# Designing a minibinder for a mussel cystatin

A tryptophan sits just past the end of a helix in a cystatin domain-containing protein from Dreissena polymorpha, our target. That helix, a neighboring strand and nearby loops form the site for a 94-residue minibinder. All structures and outcomes here are computed, and none has been tested experimentally.

Target sequence: MASPQSIPGGWTKRDPNDKTIVELAKKAAQQMWPDRVFERVVDAYSQVVDGTNYRIDILLSKTKNDRVHVKYEVHILEPLPAQ

Starting binder: DEPMIVFAVVVDDDDDDDDDDDDDEDYRAFLRSIEQFFDFLARRFRQRGLSRRTKRYYYNFFRQYLFFGERRLGMDRREVRRLLRRLRRLLRRQ

Predicted complex (target, then binder):
């Protein structure tokens, strides 16, 4: 069980199928393109900066079963939870 | 339930001759992301200050993001300059 090593401020490759990554990507897609269909995560990276920044490449389509996909790179700034 | 802050960059668009509505939707999404970014910074400032390194990171990232918006999404250069001034003011206040 080797964890990817990262330096604070460095980017760590994430599993595109990781449930946390997929959930963030779906939420981001719904916020940015509420009328599009989320297809999948293509690639993902995270960075620890007083909270977590994510860089996630996603595929969306205009309608369900559409063969035409548009690839977007979303950056997500997840703040620390409020206490 | 806490709002997630999202920036978007179009990486690969294979249907560029399809419909002008796609460009409008991408531009609207881009504008939403800008306001979410400012809301995020205001929250971080209220919770705690930002280091010089973090401020430089967010300024450079946002500047590149706005230049993308100008080049690919047609954002007016005057608006880009206005938003960068707004960001500089916000970051100075801490």
């Amino acid at each position: 069980m080797a964890s990817p090593q990262s330096i604070p401020g460095g980017w760590t490759k994430r599993d595109p199928n990781d449930k946390t990554i997929v959930e963030l990507a779906k939420k981001a897609a719904q916020q940015m393109w509420p009328d599009r269909v989320f297809e999948r995560v293509v690639d993902a990276y995270s960075q620890v900066v007083d909270g977590t920044n994510y860089r996630i490449d996603i595929l969306l389509s205009k309608t369900k079963n559409d063969r035409v996909h548009v690839k977007y790179e979303v950056h997500i700034l997840e703040p620390l939870p409020a206490q | 339930d806490e709002p997630m802050i999202v920036f978007a960059v179009v990486v690969d668009d294979d249907d560029d001759d399809d419909d002008d509505d796609d460009d409008d939707e991408d531009y609207r999404a881009f504008l939403r992301s800008i306001e979410q970014f400012f809301d995020f910074l205001a929250r971080r400032f209220r919770q705690r200050g930002l280091s010089r390194r973090t401020k430089r990171y967010y300024y450079n990232f946002f500047r590149q993001y706005l230049f993308f918006g100008e080049r690919r999404l047609g954002m007016d250069r005057r608006e880009v300059r206005r938003l960068l001034r707004r960001l500089r003011r916000l970051l100075r206040r801490q």

The binder's strand pairs with the target's, backbone to backbone, while two binder helices add side-chain contacts. Each variant is built on, and compared with, the best design so far. Residues belong to the binder unless marked as the target's.

## Variant 1

What does Tyr57Met do in the second helix? It is predicted to be neutral. Tyrosine only grazes target Gln47 and Asn53, whereas methionine packs against target Val49. Contacts lost at Phe7 and Arg32 may offset that gain, and the starting design stays.

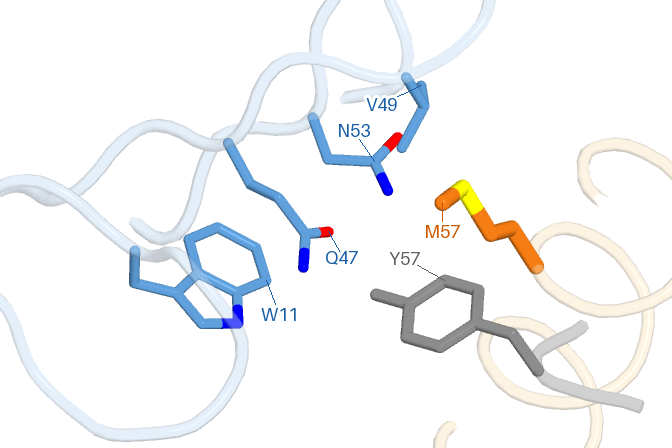
Tyr57Met near target Gln47, Val49 and Asn53, with the old side chain gray, the new one orange and target residues blue. In every panel, a dashed line is a polar contact in that particular model; the text counts only contacts that most of the models share.

## Variant 2

How does Phe37Leu fare in the first helix? Predicted affinity is about the same, so it is not adopted. Phenylalanine rests on target Leu77, which the smaller leucine scarcely reaches, suggesting that this hydrophobic contact contributes little.

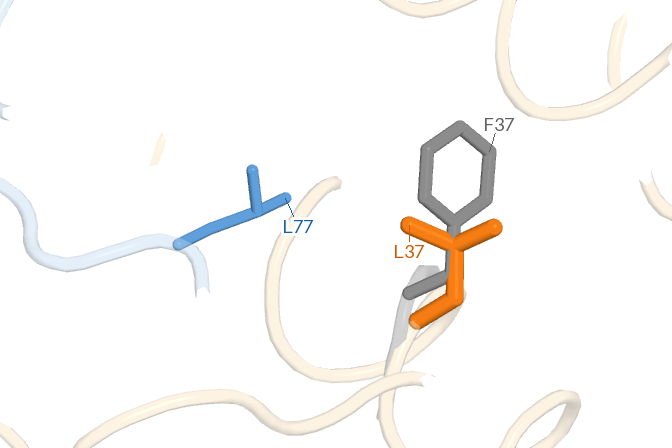
Phe37Leu beside target Leu77.

## Variant 3

What follows from Asp12Asn, in the loop after the strand? The modelled interface is about as good as before. Asparagine gives up aspartate's packing and backbone hydrogen bond with target Lys71, so both appear dispensable. Asp12 stays.

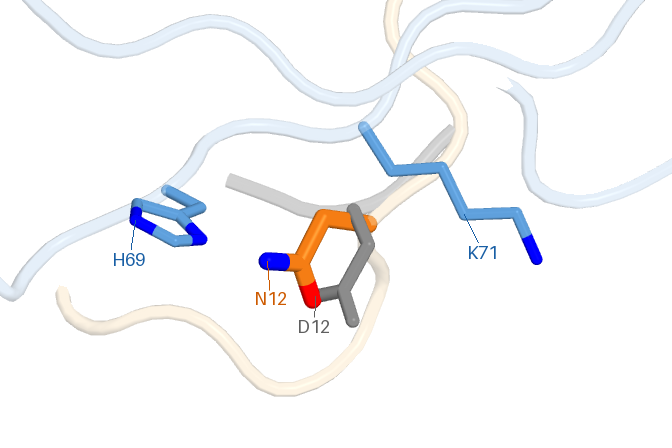
Asp12Asn near target His69 and Lys71.

## Variant 4

What about Glu2Gly + Val10Pro, near the N terminus and in the strand? Predicted affinity is much higher, and both are carried forward. Glycine sheds faint contacts with target Pro79 and Ala82, proline packs on target Tyr72 as valine did, and Tyr65 gains contact with target His75. Proline's ring restricts the backbone and may hold it in a shape suited to pairing, but neither substitution is tested alone.

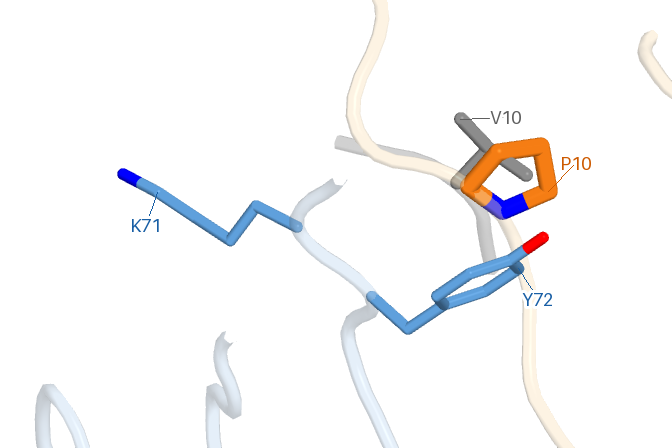
Val10Pro beside target Lys71 and Tyr72.

## Variant 5

How does Val9Phe + Asp26Val + Arg53Phe, spanning the strand and both helices, compare? It is expected to hurt and is discarded. Phe9 adds packing on target His75, but Val26 cannot reproduce aspartate's salt bridge to target Arg36 or its hydrogen bond to target Tyr72, a plausible cost. Neither residue at position 53 holds a steady contact.

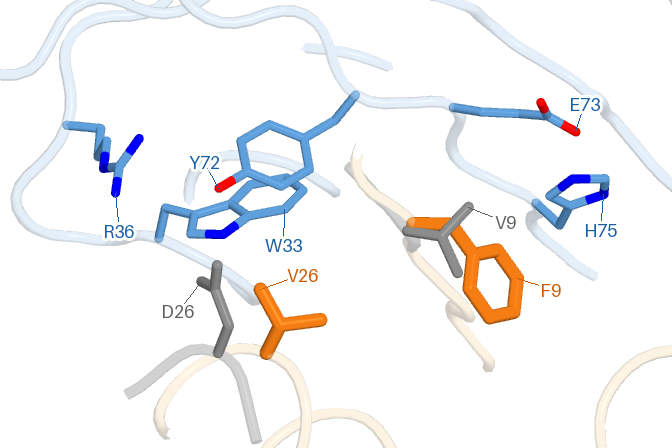
Val9Phe and Asp26Val among target Trp33, Arg36, Tyr72, Glu73 and His75.

## Variant 6

What happens with Tyr57Gln in the second helix? The modelled interface improves, making this the best design so far. Tyrosine in the current design packs on target Val49 and hydrogen-bonds to target Asn53. Glutamine keeps the packing but bonds to the backbone of target Asp50 instead, while Arg44 gains a bond to the backbone of target Leu80. Since methionine was neutral in the starting design, the polar amide may be what matters.

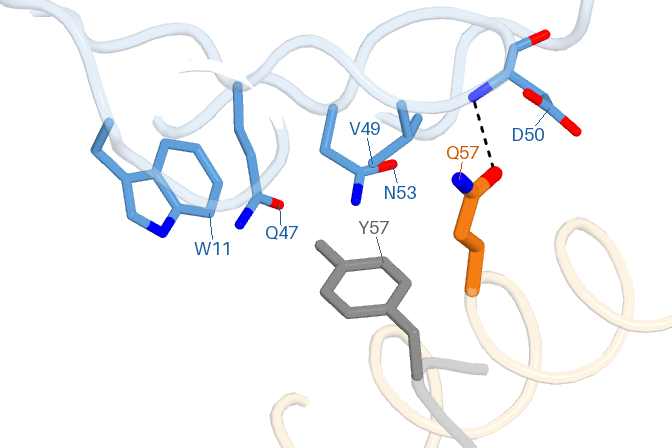
Tyr57Gln near target Val49, Asp50 and Asn53.

## Variant 7

Where does Pro3Asp + Phe7Met + Ala29Met lead? It is computed to be strongly unfavorable and is dropped. Met7 preserves the backbone bond to target His75, Met29 adds packing on target Met32, Trp33 and Tyr72, and position 3 remains peripheral. However, Met4 loses its hold on target Ala28 and Gln31, so the added bulk may come at the expense of fit elsewhere.

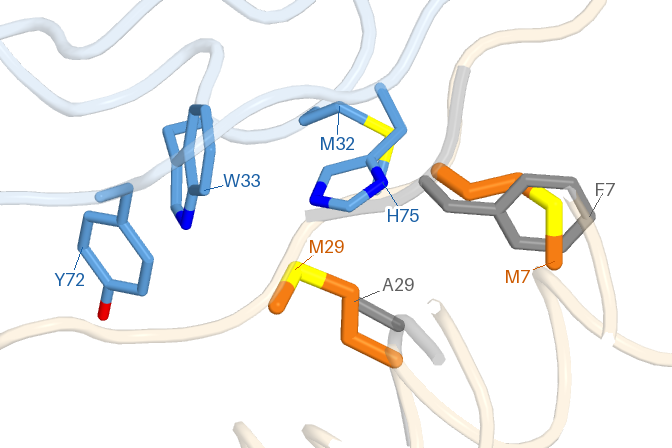
Phe7Met and Ala29Met near target Met32, Trp33, Tyr72 and His75.

## Variant 8

What does Ser33Asn do in the first helix? Predicted affinity is far lower, and serine stays. Serine merely brushes target Met32, and the asparagine variant cannot be placed reliably on the target. There may be little room here, though no contacts are available to confirm it.

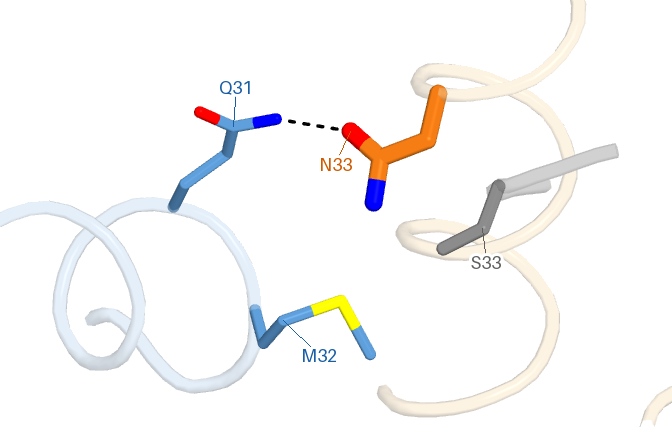
Ser33Asn near target Gln31 and Met32.

## Variant 9

How do the helices respond to Arg32Val + Phe61Asp + Gln64His? The modelled interface deteriorates sharply, so none is kept. Phe61 covers target His75, Ile76 and Leu77, whereas aspartate reaches only the histidine. A charge on this largely hydrophobic patch is a likely cost, although positions 32 and 64 also lose light contacts.

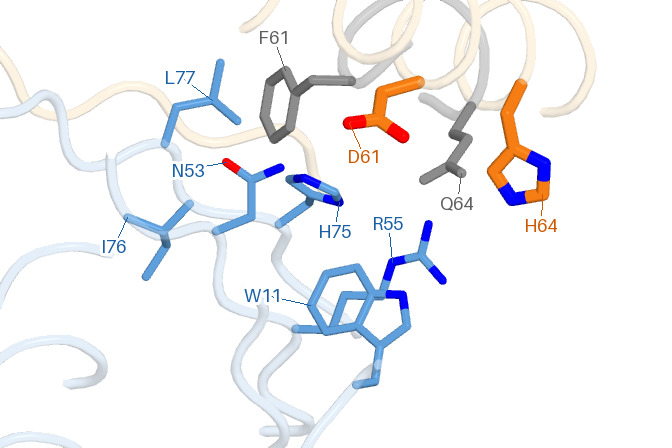
Phe61Asp and Gln64His near target Arg55, His75, Ile76 and Leu77.

## Variant 10

What is the effect of Asp19Leu + Arg53Gln, in the acidic loop and second helix? The pair is predicted to be deleterious and is set aside. Position 19 has no steady contact either way. Arg53 now forms a salt bridge with target Asp50 that neutral glutamine cannot make, which probably explains the decline.

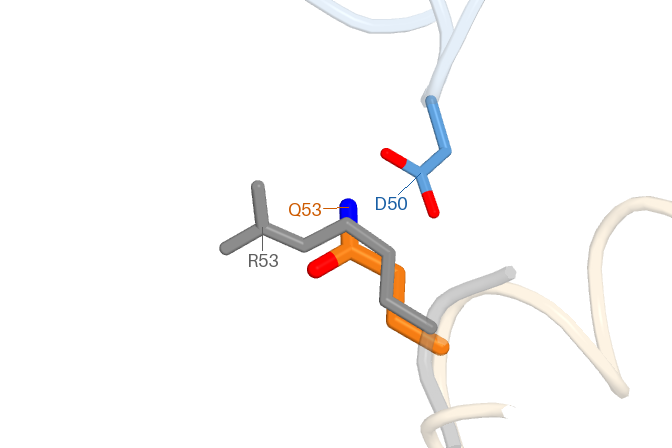
Arg53Gln beside target Asp50.

## Variant 11

What comes of Phe7Met + Val11Ser + Arg48Ser? It is expected to hurt badly and is rejected. Backbone pairing survives at positions 7 and 11, but the small, polar Ser11 loses valine's packing on target Tyr72. Ser48 drops faint loop contacts, and Met4 again lets go of target Ala28 and Gln31. The blame cannot be divided.

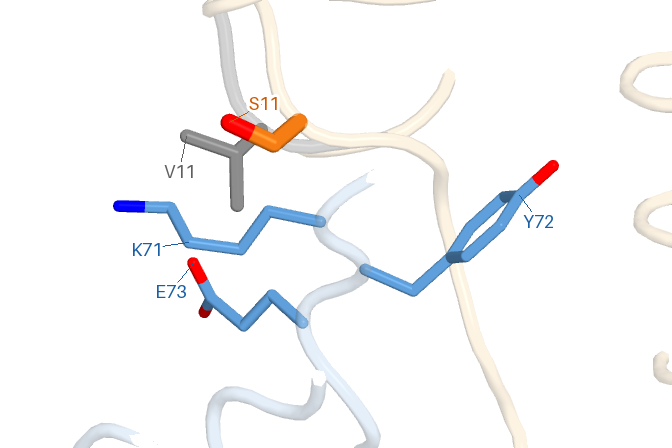
Val11Ser beside target Lys71, Tyr72 and Glu73.

## Variant 12

And Phe7Met + Arg44Gln, in the strand and first helix? Predicted affinity is lower, so neither is adopted here. Glutamine loses arginine's packing on target Pro79 and its bond to the backbone of target Leu80. Met7 still pairs with target His75, yet Met4 loses the same contacts as in the other Phe7Met variants, hinting that Phe7 helps position the N-terminal segment.

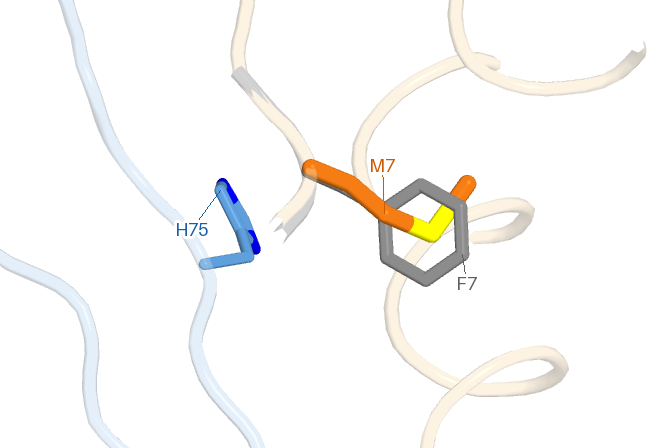
Phe7Met beside target His75.

## Variant 13

How does Phe7Ile + Arg44Lys + Arg48His fare? The combination is computed to be highly unfavorable and is not retained. Ile7 keeps the backbone pairing and His48 stays marginal. Lys44 packs on target Pro79 but misses target Leu80, while Val6, Asp26 and Gln57 each lose a contact. These scattered losses single out no one substitution.

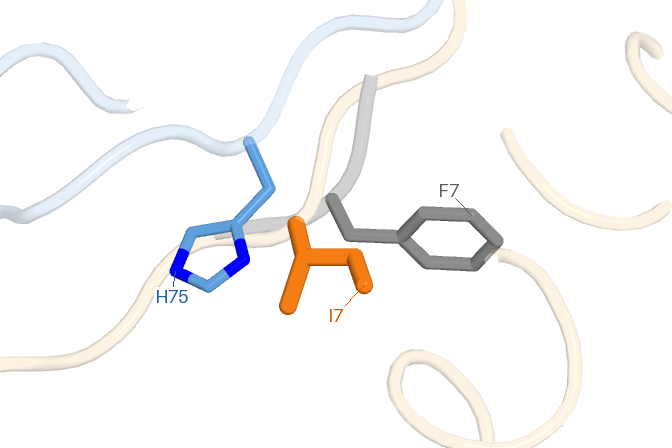
Phe7Ile beside target His75.

## Variant 14

What does Val9Leu + Ala29Lys + Gln47Tyr do to the strand and first helix? The modelled interface deteriorates greatly, and the variant is discarded. Leu9 still pairs with target Glu73, but Lys29 and Tyr47 find no steady partner. The binder shifts, separating Asp22, Glu25 and Asp26 from target Lys62, Arg36 and Tyr72, respectively. As with methionine, a long side chain at position 29 may fit poorly.

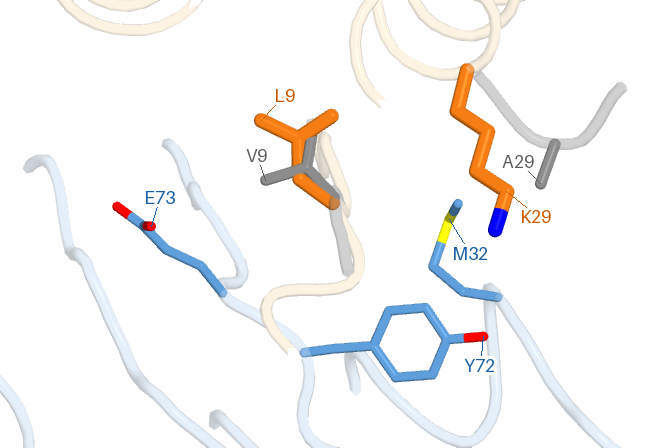
Val9Leu and Ala29Lys near target Met32, Tyr72 and Glu73.

## Variant 15

What about Pro3Asp + Thr54Gln + Gln64Asp? It is predicted to be severely deleterious and goes no further. Asp3 packs on target Pro79, and Asp64 gains a salt bridge with target Arg55. Against that, Gln54 loses threonine's hydrogen bond to target Asp50, and Met4 its backbone bond to target Gln31. Those bonds may outweigh the new charge pair.

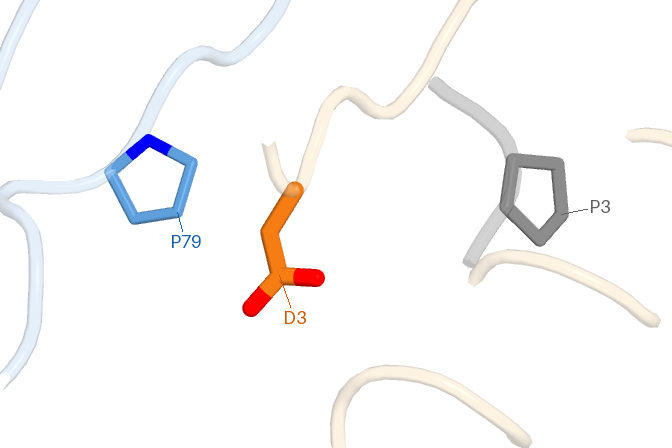
Pro3Asp near target Pro79, with the old binder superimposed on the new pose.

## Variant 16

How does Met4Ile + Phe68Asp, in the N-terminal loop and second helix, compare? Predicted affinity is much lower, so both are dropped. Ile4 packs against more target residues but loses the backbone bond to target Gln31. Asp68 abandons phenylalanine's packing on target His75, suggesting, as at position 61, that this surface prefers a ring to a carboxylate.

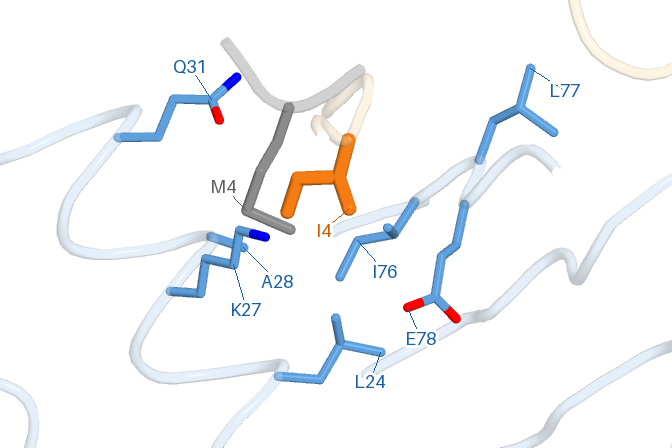
Met4Ile among target Leu24, Lys27, Ala28, Gln31, Ile76 and Glu78.

## Variant 17

What results from Ile5Ala + Arg44Gln + Tyr65Trp? The set is predicted to be beneficial, and all three are carried forward. Ala5 preserves isoleucine's backbone bond and packing with target Leu77. Gln44 still touches target Pro79 but loses the bond to target Leu80, so that bond appears expendable. Trp65 packs on target His75, where tyrosine no longer had steady contact. The larger ring may help, though its effect is not isolated.

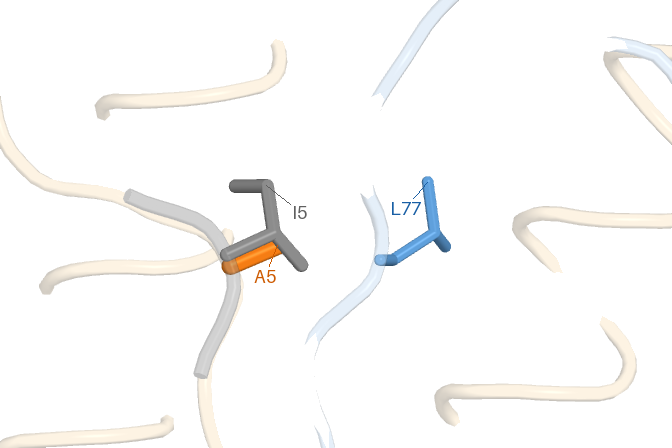
Ile5Ala beside target Leu77.

## Variant 18

What does Met4Ala + Ser33Asn + Arg48Asn do? It is expected to hurt greatly and is rejected. Alanine loses methionine's packing on target Lys27 and Ile76 and the backbone bond to target Gln31, while Asn48 loses arginine's bond to target Leu80. Asn33 packs on target Met32, but the binder shifts and its strand sheds contacts. Ser33Asn was already damaging alone, so it may account for much of this.

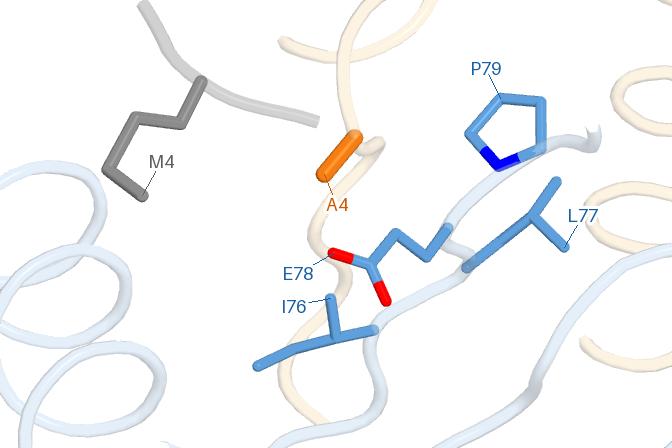
Met4Ala near target Ile76, Leu77, Glu78 and Pro79, with the old binder superimposed on the new pose.

## What the target wants

The best design overall is variant 17, which carries Glu2Gly + Ile5Ala + Val10Pro + Arg44Gln + Tyr57Gln + Tyr65Trp. Its interface is confidently modelled, and its predicted affinity is far higher than the starting design's.

Final binder: DGPMAVFAVPVDDDDDDDDDDDDDEDYRAFLRSIEQFFDFLARQFRQRGLSRRTKRQYYNFFRQWLFFGERRLGMDRREVRRLLRRLRRLLRRQ

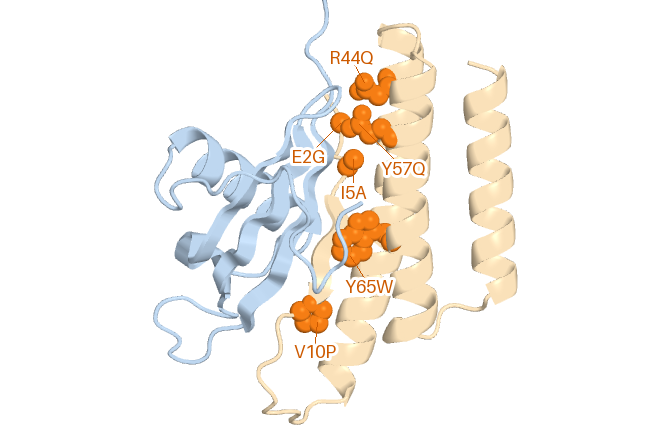
The final complex, with the target pale blue, the binder pale orange and side chains that differ from the start as orange spheres.

The predictions favor a binder whose residues 5, 7, 9 and 11 pair by backbone with target Leu77, His75, Glu73 and Lys71. Nonpolar side chains fill in around them: Met4, Val6 and Ala8 toward the target's helix and Trp33, and Pro10 and Val11 on target Tyr72. Aromatics at positions 58, 61 and 65 cover target Leu77 and His75.

At the edges, the models favor acids at 22, 25 and 26 facing target Lys62, Arg36 and Tyr72, and Arg53 and Thr54 at target Asp50. Glutamine suits position 57 beside target Val49, although its hydrogen bond does not persist in the final design.

The predictions argue against asparagine at 33 and, less firmly because these were only tried in combinations, against replacing Met4 or Phe7, enlarging Ala29, or putting aspartate at 61 or 68.